The target is the UPF0235 protein AUK55_01525 from Thermodesulfobacteriota.

Target sequence: MSGWPCLRATEAGVLLELAIQPRAGGNGIVGLHDGVLKVRLTAPPVEGAANKACIQLLAKTFGVPKSRITLLKGAKARRKTVFLAQLARVDAERILDHLNLER

Starting antibody Fv, numbered sequentially along each chain: VH: QVQLVQSGAEVVKPGASVKVSCKASGYIFILYRMHWVRQAPGQGLEWIGSILPSNGKTNYAQKFQGRATLTVDTSISTAYMELSRLRSDDTAVYYCTRTSKNEGDDEDVWGKGTTVTVSS VL: DIVMTQTPLSLSVTPGQPASISCKSSQSVLDSDGIYYLSWYLQKPGQSPQSLIYKASNRASGVPDRFSGSGSGTDFTLKISRVEAEDVGVYYCGQNVGATLTFGSGTKVEIK

Computed backbone of the complex, before any changes:
Amino acid sequence: MSGWPCLRATEAGVLLELAIQPRAGGNGIVGLHDGVLKVRLTAPPVEGAANKACIQLLAKTFGVPKSRITLLKGAKARRKTVFLAQLARVDAERILDHLNLER
Amino acid sequence: QVQLVQSGAEVVKPGASVKVSCKASGYIFILYRMHWVRQAPGQGLEWIGSILPSNGKTNYAQKFQGRATLTVDTSISTAYMELSRLRSDDTAVYYCTRTSKNEGDDEDVWGKGTTVTVSS
Amino acid sequence: DIVMTQTPLSLSVTPGQPASISCKSSQSVLDSDGIYYLSWYLQKPGQSPQSLIYKASNRASGVPDRFSGSGSGTDFTLKISRVEAEDVGVYYCGQNVGATLTFGSGTKVEIK
């Protein structure tokens, strides 16, 4: 079984499906819920603040520069599709595995 | 639906250059490699090169290295192929094709072709 | 460079009869992700090529199940279980290892 259905490999990098829990007490990766990676952010869900915080968190989590992270869908929604350029699916899976998240 | 719409036919003189466009729709342009292929009259398919739109990196067949230039404009989801120092044997139909190595069941998609005629 | 050799170069078939086209590569077309990116295309008269089979054995959308692809390593086969008049055209195999895409010389299929 693929352990991370929120990830999809592409030739250019990996796609990540996520859901934002805004106005949280801290920024962090929560876990896998219904095939989607749940992410909590302190930022309010308005005017790109959550988007910027999301990109910053993903950059630190996956060890990639922010310039390699593109928000493809969901700029104004809690459900987002993010592209992580030049990151292999297997490496993304390894990183998520090391976080010991609930699945 | 996935579509690749190519620019119109060109008639050019030997020594000139031609630039063919390929506008993509129905998919996320930066995720898929674009290839360029040509077919001379009565001949088979000949690969020219490819470009990955997300980073602009190109690969060329040895025969076209130094003559072909592939570019993209991601803001309008368009790929371009420029071929310089044209000769009569460059007369062909030029195709763009989007291939997929992405997860899921994706077949290759072809443009309808752009006829380039090099006439002395 | 990977050379793709198609046989036969032409094929004249009675309607309703099977047909088989071979595609052999000069070296393995297994990509780094463990997948054979070997495709079959049909170019009908006056048209651009269209996808028939991808990843060695998957039929493209709308392709009838009388078409099947098989093979591994360097040897691949396209089979048409019962050739119909609409199947006339030139068939190409193509490989997509890495960033390149190269083709066999084509097989022209005609109806007797």

All the structures and binding outcomes here are computed predictions, and none has been measured.

The first candidate carries heavy N102S, which is predicted to weaken the interaction with the target. Heavy Asn102, in CDR-H3, rests against the target's Thr10 and hydrogen-bonds to the backbone of Glu11. Serine loses that bond and only grazes the target's Arg8, Ala9 and Thr10. Next door, heavy Glu103 also loses its hydrogen bonds to the Ala9 backbone, so the asparagine seems to help hold the loop in register with this strand. The starting Fv remains the working design.

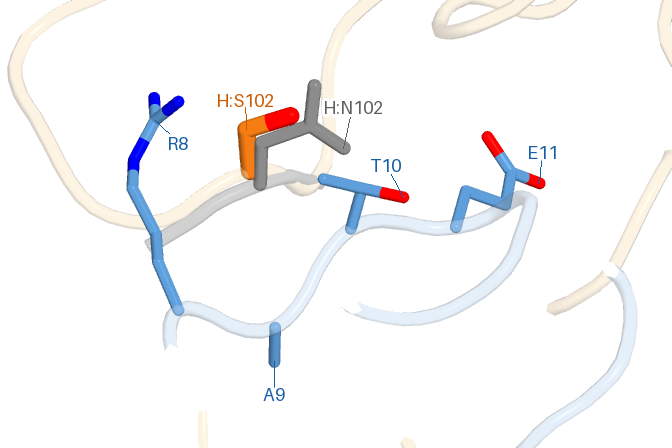
Heavy N102S beside target Arg8, Ala9, Thr10 and Glu11, with the old side chain in gray, the new one in orange and target residues in blue. Each close-up shows one of several predicted models, with close polar atoms joined by dashes; some don't hold up in repeat predictions, and the text doesn't count them.

Heavy N102L together with heavy E103D is expected to make the binder far less potent than the working design. Leucine reaches the target's Arg8 and Leu15, but its side chain cannot replace the hydrogen bond to Glu11. Heavy Glu103 normally lies along target Arg8 and Ala9, bonds to the Ala9 backbone and forms a salt bridge with Arg89 on a helix. The shorter aspartate keeps only a main-chain hydrogen bond to Arg8. Much of the loop's polar attachment is gone, though we cannot divide the blame between the mutations.

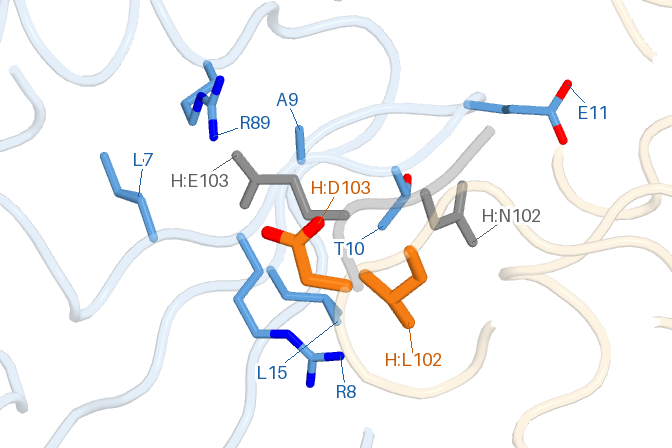
Heavy N102L and E103D with target residues Leu7 through Glu11, Leu15 and Arg89.

Heavy E103Q likely leaves complex formation about where it was. Glutamine has the same reach as glutamate and preserves the hydrogen bonds to target Arg8 and Ala9, while the salt bridge to Arg89 becomes a neutral hydrogen bond. That suggests shape and hydrogen bonding matter more here than charge. With no gain, the working design keeps its glutamate.

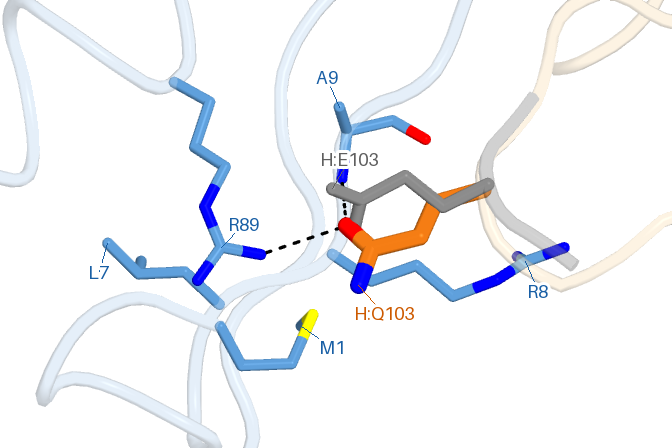
Heavy E103Q with target Leu7, Arg8, Ala9 and Arg89.

In the candidate combining heavy I28R and heavy K101F, the predicted interaction is much weaker. Heavy Ile28, in CDR-H1, ordinarily touches the target's Leu72, and heavy Lys101, in CDR-H3, lies against Glu11. The variant cannot be placed reliably on the target, so there are no new contacts to read. A long, charged arginine may suit the leucine poorly, and phenylalanine removes a positive charge beside an acidic residue. Either could be responsible.

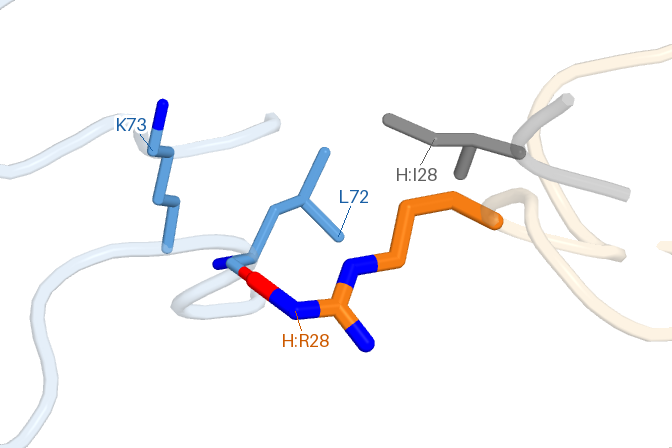
Heavy I28R near target Leu72 and Lys73.

Heavy L31Y leaves the binder with a far lower predicted affinity. Heavy Leu31, in CDR-H1, sits against Leu15 and Phe83, a hydrophobic patch on the target's strands. With tyrosine there, no trustworthy bound arrangement emerges. My reading is that the patch suits a compact aliphatic group and has trouble accommodating a rigid ring with a polar tip.

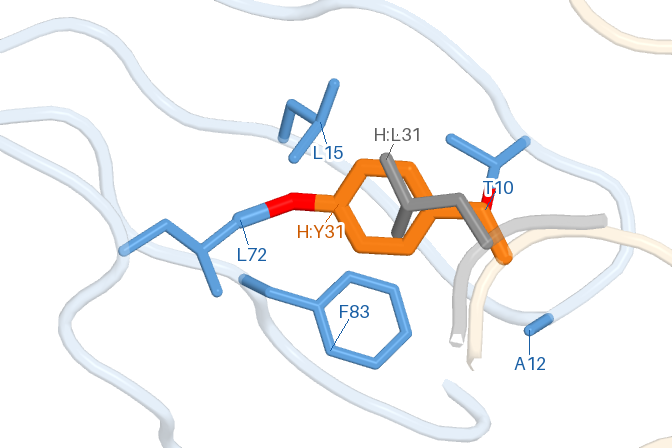
Heavy L31Y among target Thr10, Ala12, Leu15, Leu72 and Phe83.

Heavy E103A is expected to strongly disfavor complex formation. Alanine could in principle make the same main-chain hydrogen bonds as glutamate, yet the Fv no longer settles convincingly on the target. Set beside the tolerated glutamine, this suggests that the backbone pairing needs support from a polar side chain that can lie along the target's strand and reach Arg89.

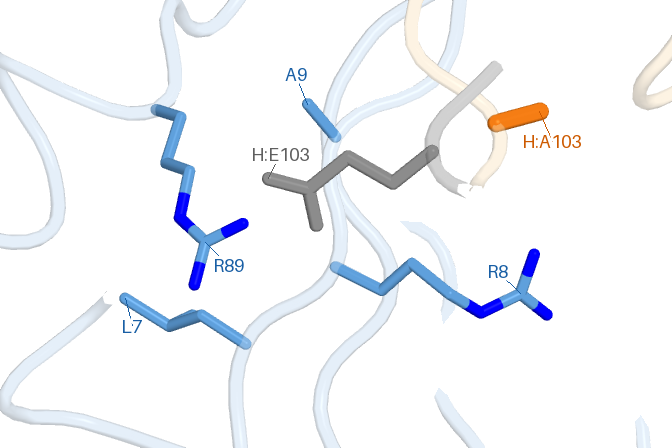
Heavy E103A with target Leu7, Arg8, Ala9 and Arg89.

With heavy K101R and heavy E103M, the modelled interaction is again greatly weakened. Arginine keeps the positive charge near the target's Glu11 but adds a broader head group. Methionine has roughly glutamate's length but is a poor polar partner for target Arg89. The latter would fit the earlier results at heavy position 103, but the bound geometry is uncertain and the two effects cannot be separated.

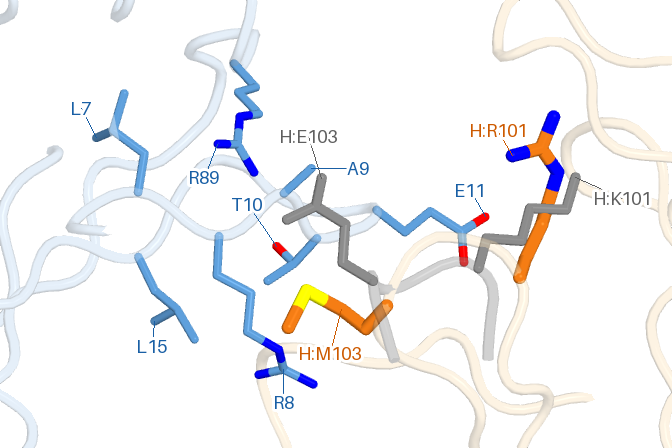
Heavy K101R and E103M, laid onto the earlier design's pose, with target Leu7 through Glu11, Leu15 and Arg89.

Heavy Y32L is predicted to make the binder much less potent. Heavy Tyr32, in CDR-H1, only brushes the target's Arg8, and the leucine variant has no dependable placement. So light a contact does not explain so large a loss. The ring may support the surrounding binder loops, but that is conjecture.

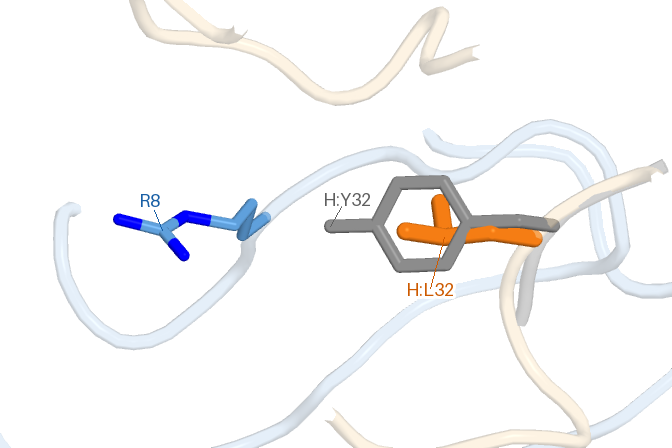
Heavy Y32L beside target Arg8.

Heavy I28T likely favors complex formation, and this candidate becomes the working design. Threonine touches the target's Leu72 just as isoleucine does, so the contacts offer no clear reason for the gain. It keeps the beta branch while being smaller and more polar, which could suit a partly exposed spot at the rim of the hydrophobic patch.

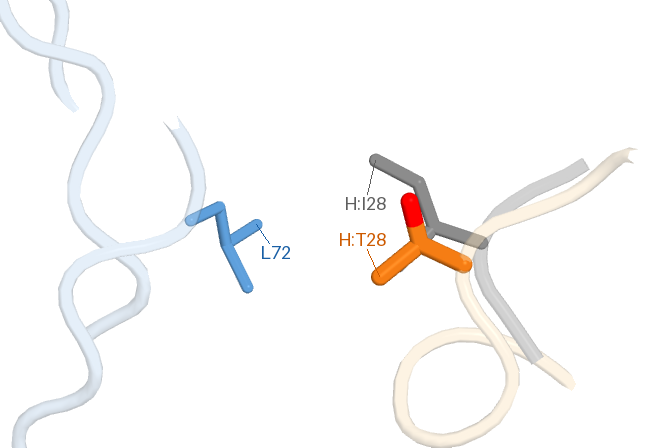
Heavy I28T beside target Leu72.

In the next candidate, heavy L31Y with light G98S, the predicted interaction is far weaker than the working design's. Light Gly98, in CDR-L3, has only a glancing contact with the target's Glu11, while heavy Leu31 covers Leu15 and Phe83. The variant's position on the target is unresolved. Since the tyrosine causes a large predicted loss by itself, it could account for this one, and we learn little about the serine.

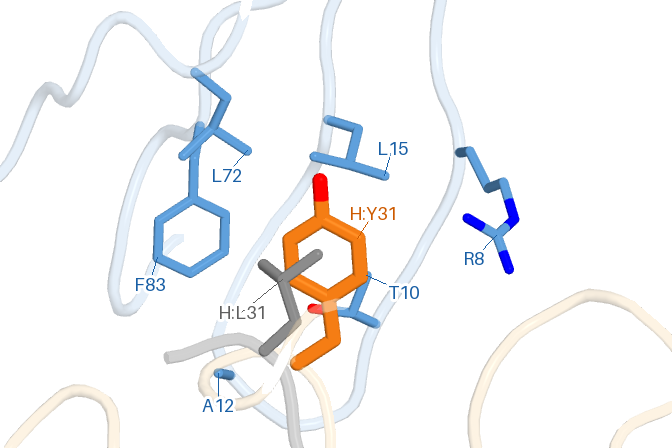
Heavy L31Y with target Arg8, Thr10, Ala12, Leu15, Leu72 and Phe83.

Heavy L31I with heavy E103D is expected to render the binder less potent than the working design. Isoleucine keeps the contacts with target Leu15 and Phe83 and adds Thr10. This time aspartate retains the hydrogen bonds to target Arg8 and Ala9 and the salt bridge to Arg89, so its lost contacts alongside N102L are not an inevitable cost of shortening the side chain. The contacts do not explain the decline, and either mutation could introduce a subtle misfit.

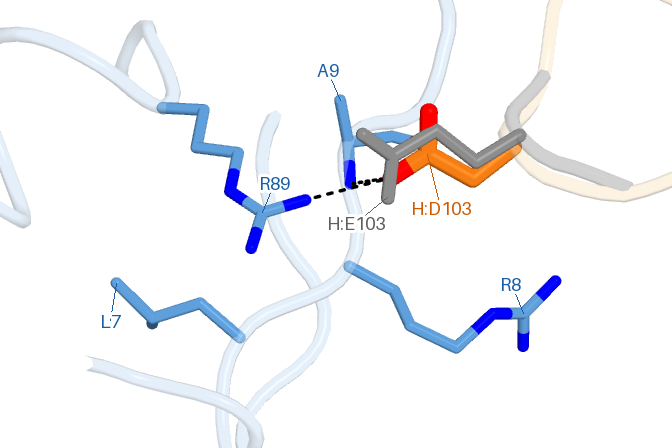
Heavy E103D with target Leu7, Arg8, Ala9 and Arg89.

Pairing heavy L31I with heavy N102P likely disfavors complex formation by a wide margin. No credible complex is obtained to compare with the old contacts. Proline removes the amide side chain that bonds to the target's Glu11 and also constrains the CDR-H3 backbone. It is the natural suspect, given the serine result, although neither mutation is tested alone.

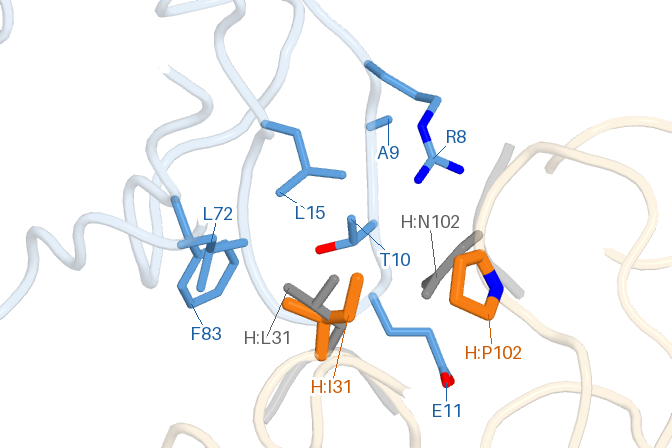
Heavy L31I and N102P with target Arg8 through Glu11, Leu15, Leu72 and Phe83.

In the candidate with heavy P53A and light N96H, the computed interaction is strengthened, and both mutations join I28T in the working design. Neither position, in CDR-H2 and CDR-L3 respectively, makes a persistent target contact before or after. What changes is that heavy Leu52, already against the target's Ala12, now meets Glu11 as well. Replacing the neighboring proline might let CDR-H2 settle closer, but the histidine could also act indirectly, so the credit belongs to the pair.

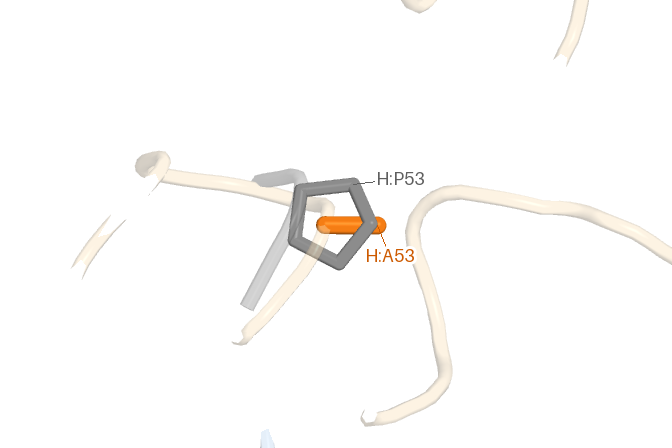
Heavy P53A, with no target residue near enough to be drawn.

Heavy L31V is predicted to leave the binder about as potent as the working design. Valine stays on the target's Phe83 and trades Leu15 for Thr10. Around it, heavy Ile30 takes over the contact with target Leu72 from heavy Thr28, and heavy Tyr32 gains a hydrogen bond to Arg8. CDR-H1 appears able to adjust around a slightly smaller aliphatic residue, but with no net benefit, and leucine stays.

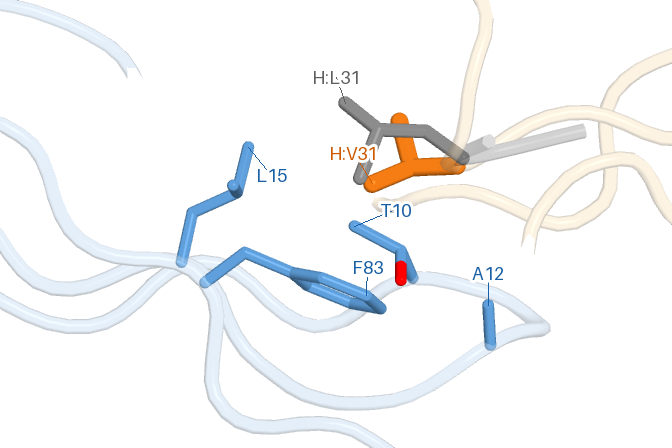
Heavy L31V with target Thr10, Ala12, Leu15 and Phe83.

Heavy L31G with heavy N55V is expected to disfavor complex formation severely. Glycine removes the side chain covering the target's Leu15 and Phe83 and makes the loop more flexible. Valine replaces a CDR-H2 asparagine that only skims target Gln86. The variant has no well-defined binding mode. Losing the hydrophobic contact is a plausible cause, though the valine may contribute, and neither mutation is kept.

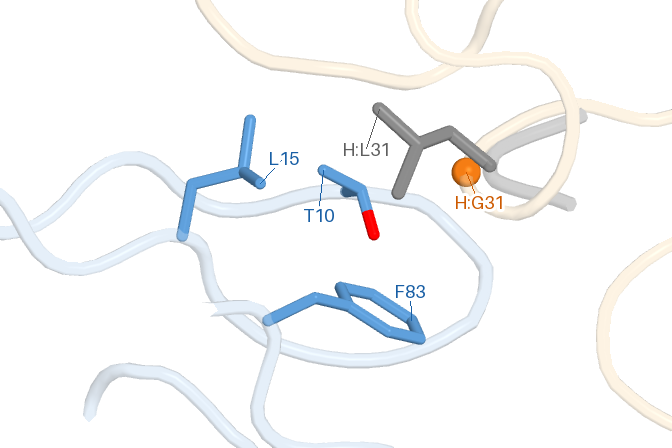
Heavy L31G with target Thr10, Leu15 and Phe83.

The best design overall carries heavy I28T, heavy P53A and light N96H, and it is predicted to bind far better than the starting Fv.

Final sequence: VH: QVQLVQSGAEVVKPGASVKVSCKASGYTFILYRMHWVRQAPGQGLEWIGSILASNGKTNYAQKFQGRATLTVDTSISTAYMELSRLRSDDTAVYYCTRTSKNEGDDEDVWGKGTTVTVSS VL: DIVMTQTPLSLSVTPGQPASISCKSSQSVLDSDGIYYLSWYLQKPGQSPQSLIYKASNRASGVPDRFSGSGSGTDFTLKISRVEAEDVGVYYCGQHVGATLTFGSGTKVEIK

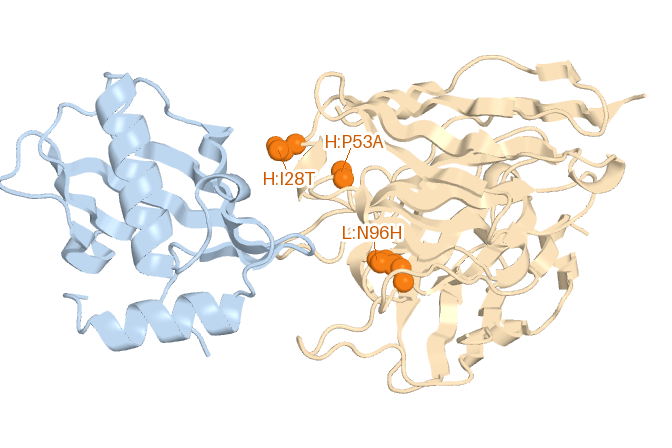
The whole final complex, with the target in pale blue, the binder in pale orange and the side chains that differ from the start as orange spheres.

In this confidently modelled complex, the heavy chain carries the interface, and the predictions favor preserving its polar attachment to the target's Arg8 through Glu11. That means asparagine at heavy 102 to bond to the Glu11 backbone, and glutamate or glutamine at heavy 103 to pair with the strand and reach Arg89. Heavy Arg33 and Asp106 form salt bridges with target Glu11 and Arg8 respectively, while heavy Lys101 and Leu52 also lie against Glu11. None of those residues is varied alone, so their individual importance is untested.

On the target's hydrophobic patch, the predictions favor a medium-sized aliphatic residue at heavy 31, either leucine or valine. Heavy Ile30 and Ser54 join it on Phe83, with Ile30 also reaching Thr70, and threonine is preferred to isoleucine at heavy 28 beside Leu72. Heavy Ala53 and light His96 are favored as a pair despite having no steady target contact. The predictions argue against tyrosine at heavy 31, leucine in place of heavy Tyr32, serine at heavy 102 and alanine at heavy 103. Glycine at heavy 31, leucine or proline at heavy 102, and aspartate or methionine at heavy 103 also look unpromising, though that evidence comes only from paired mutations.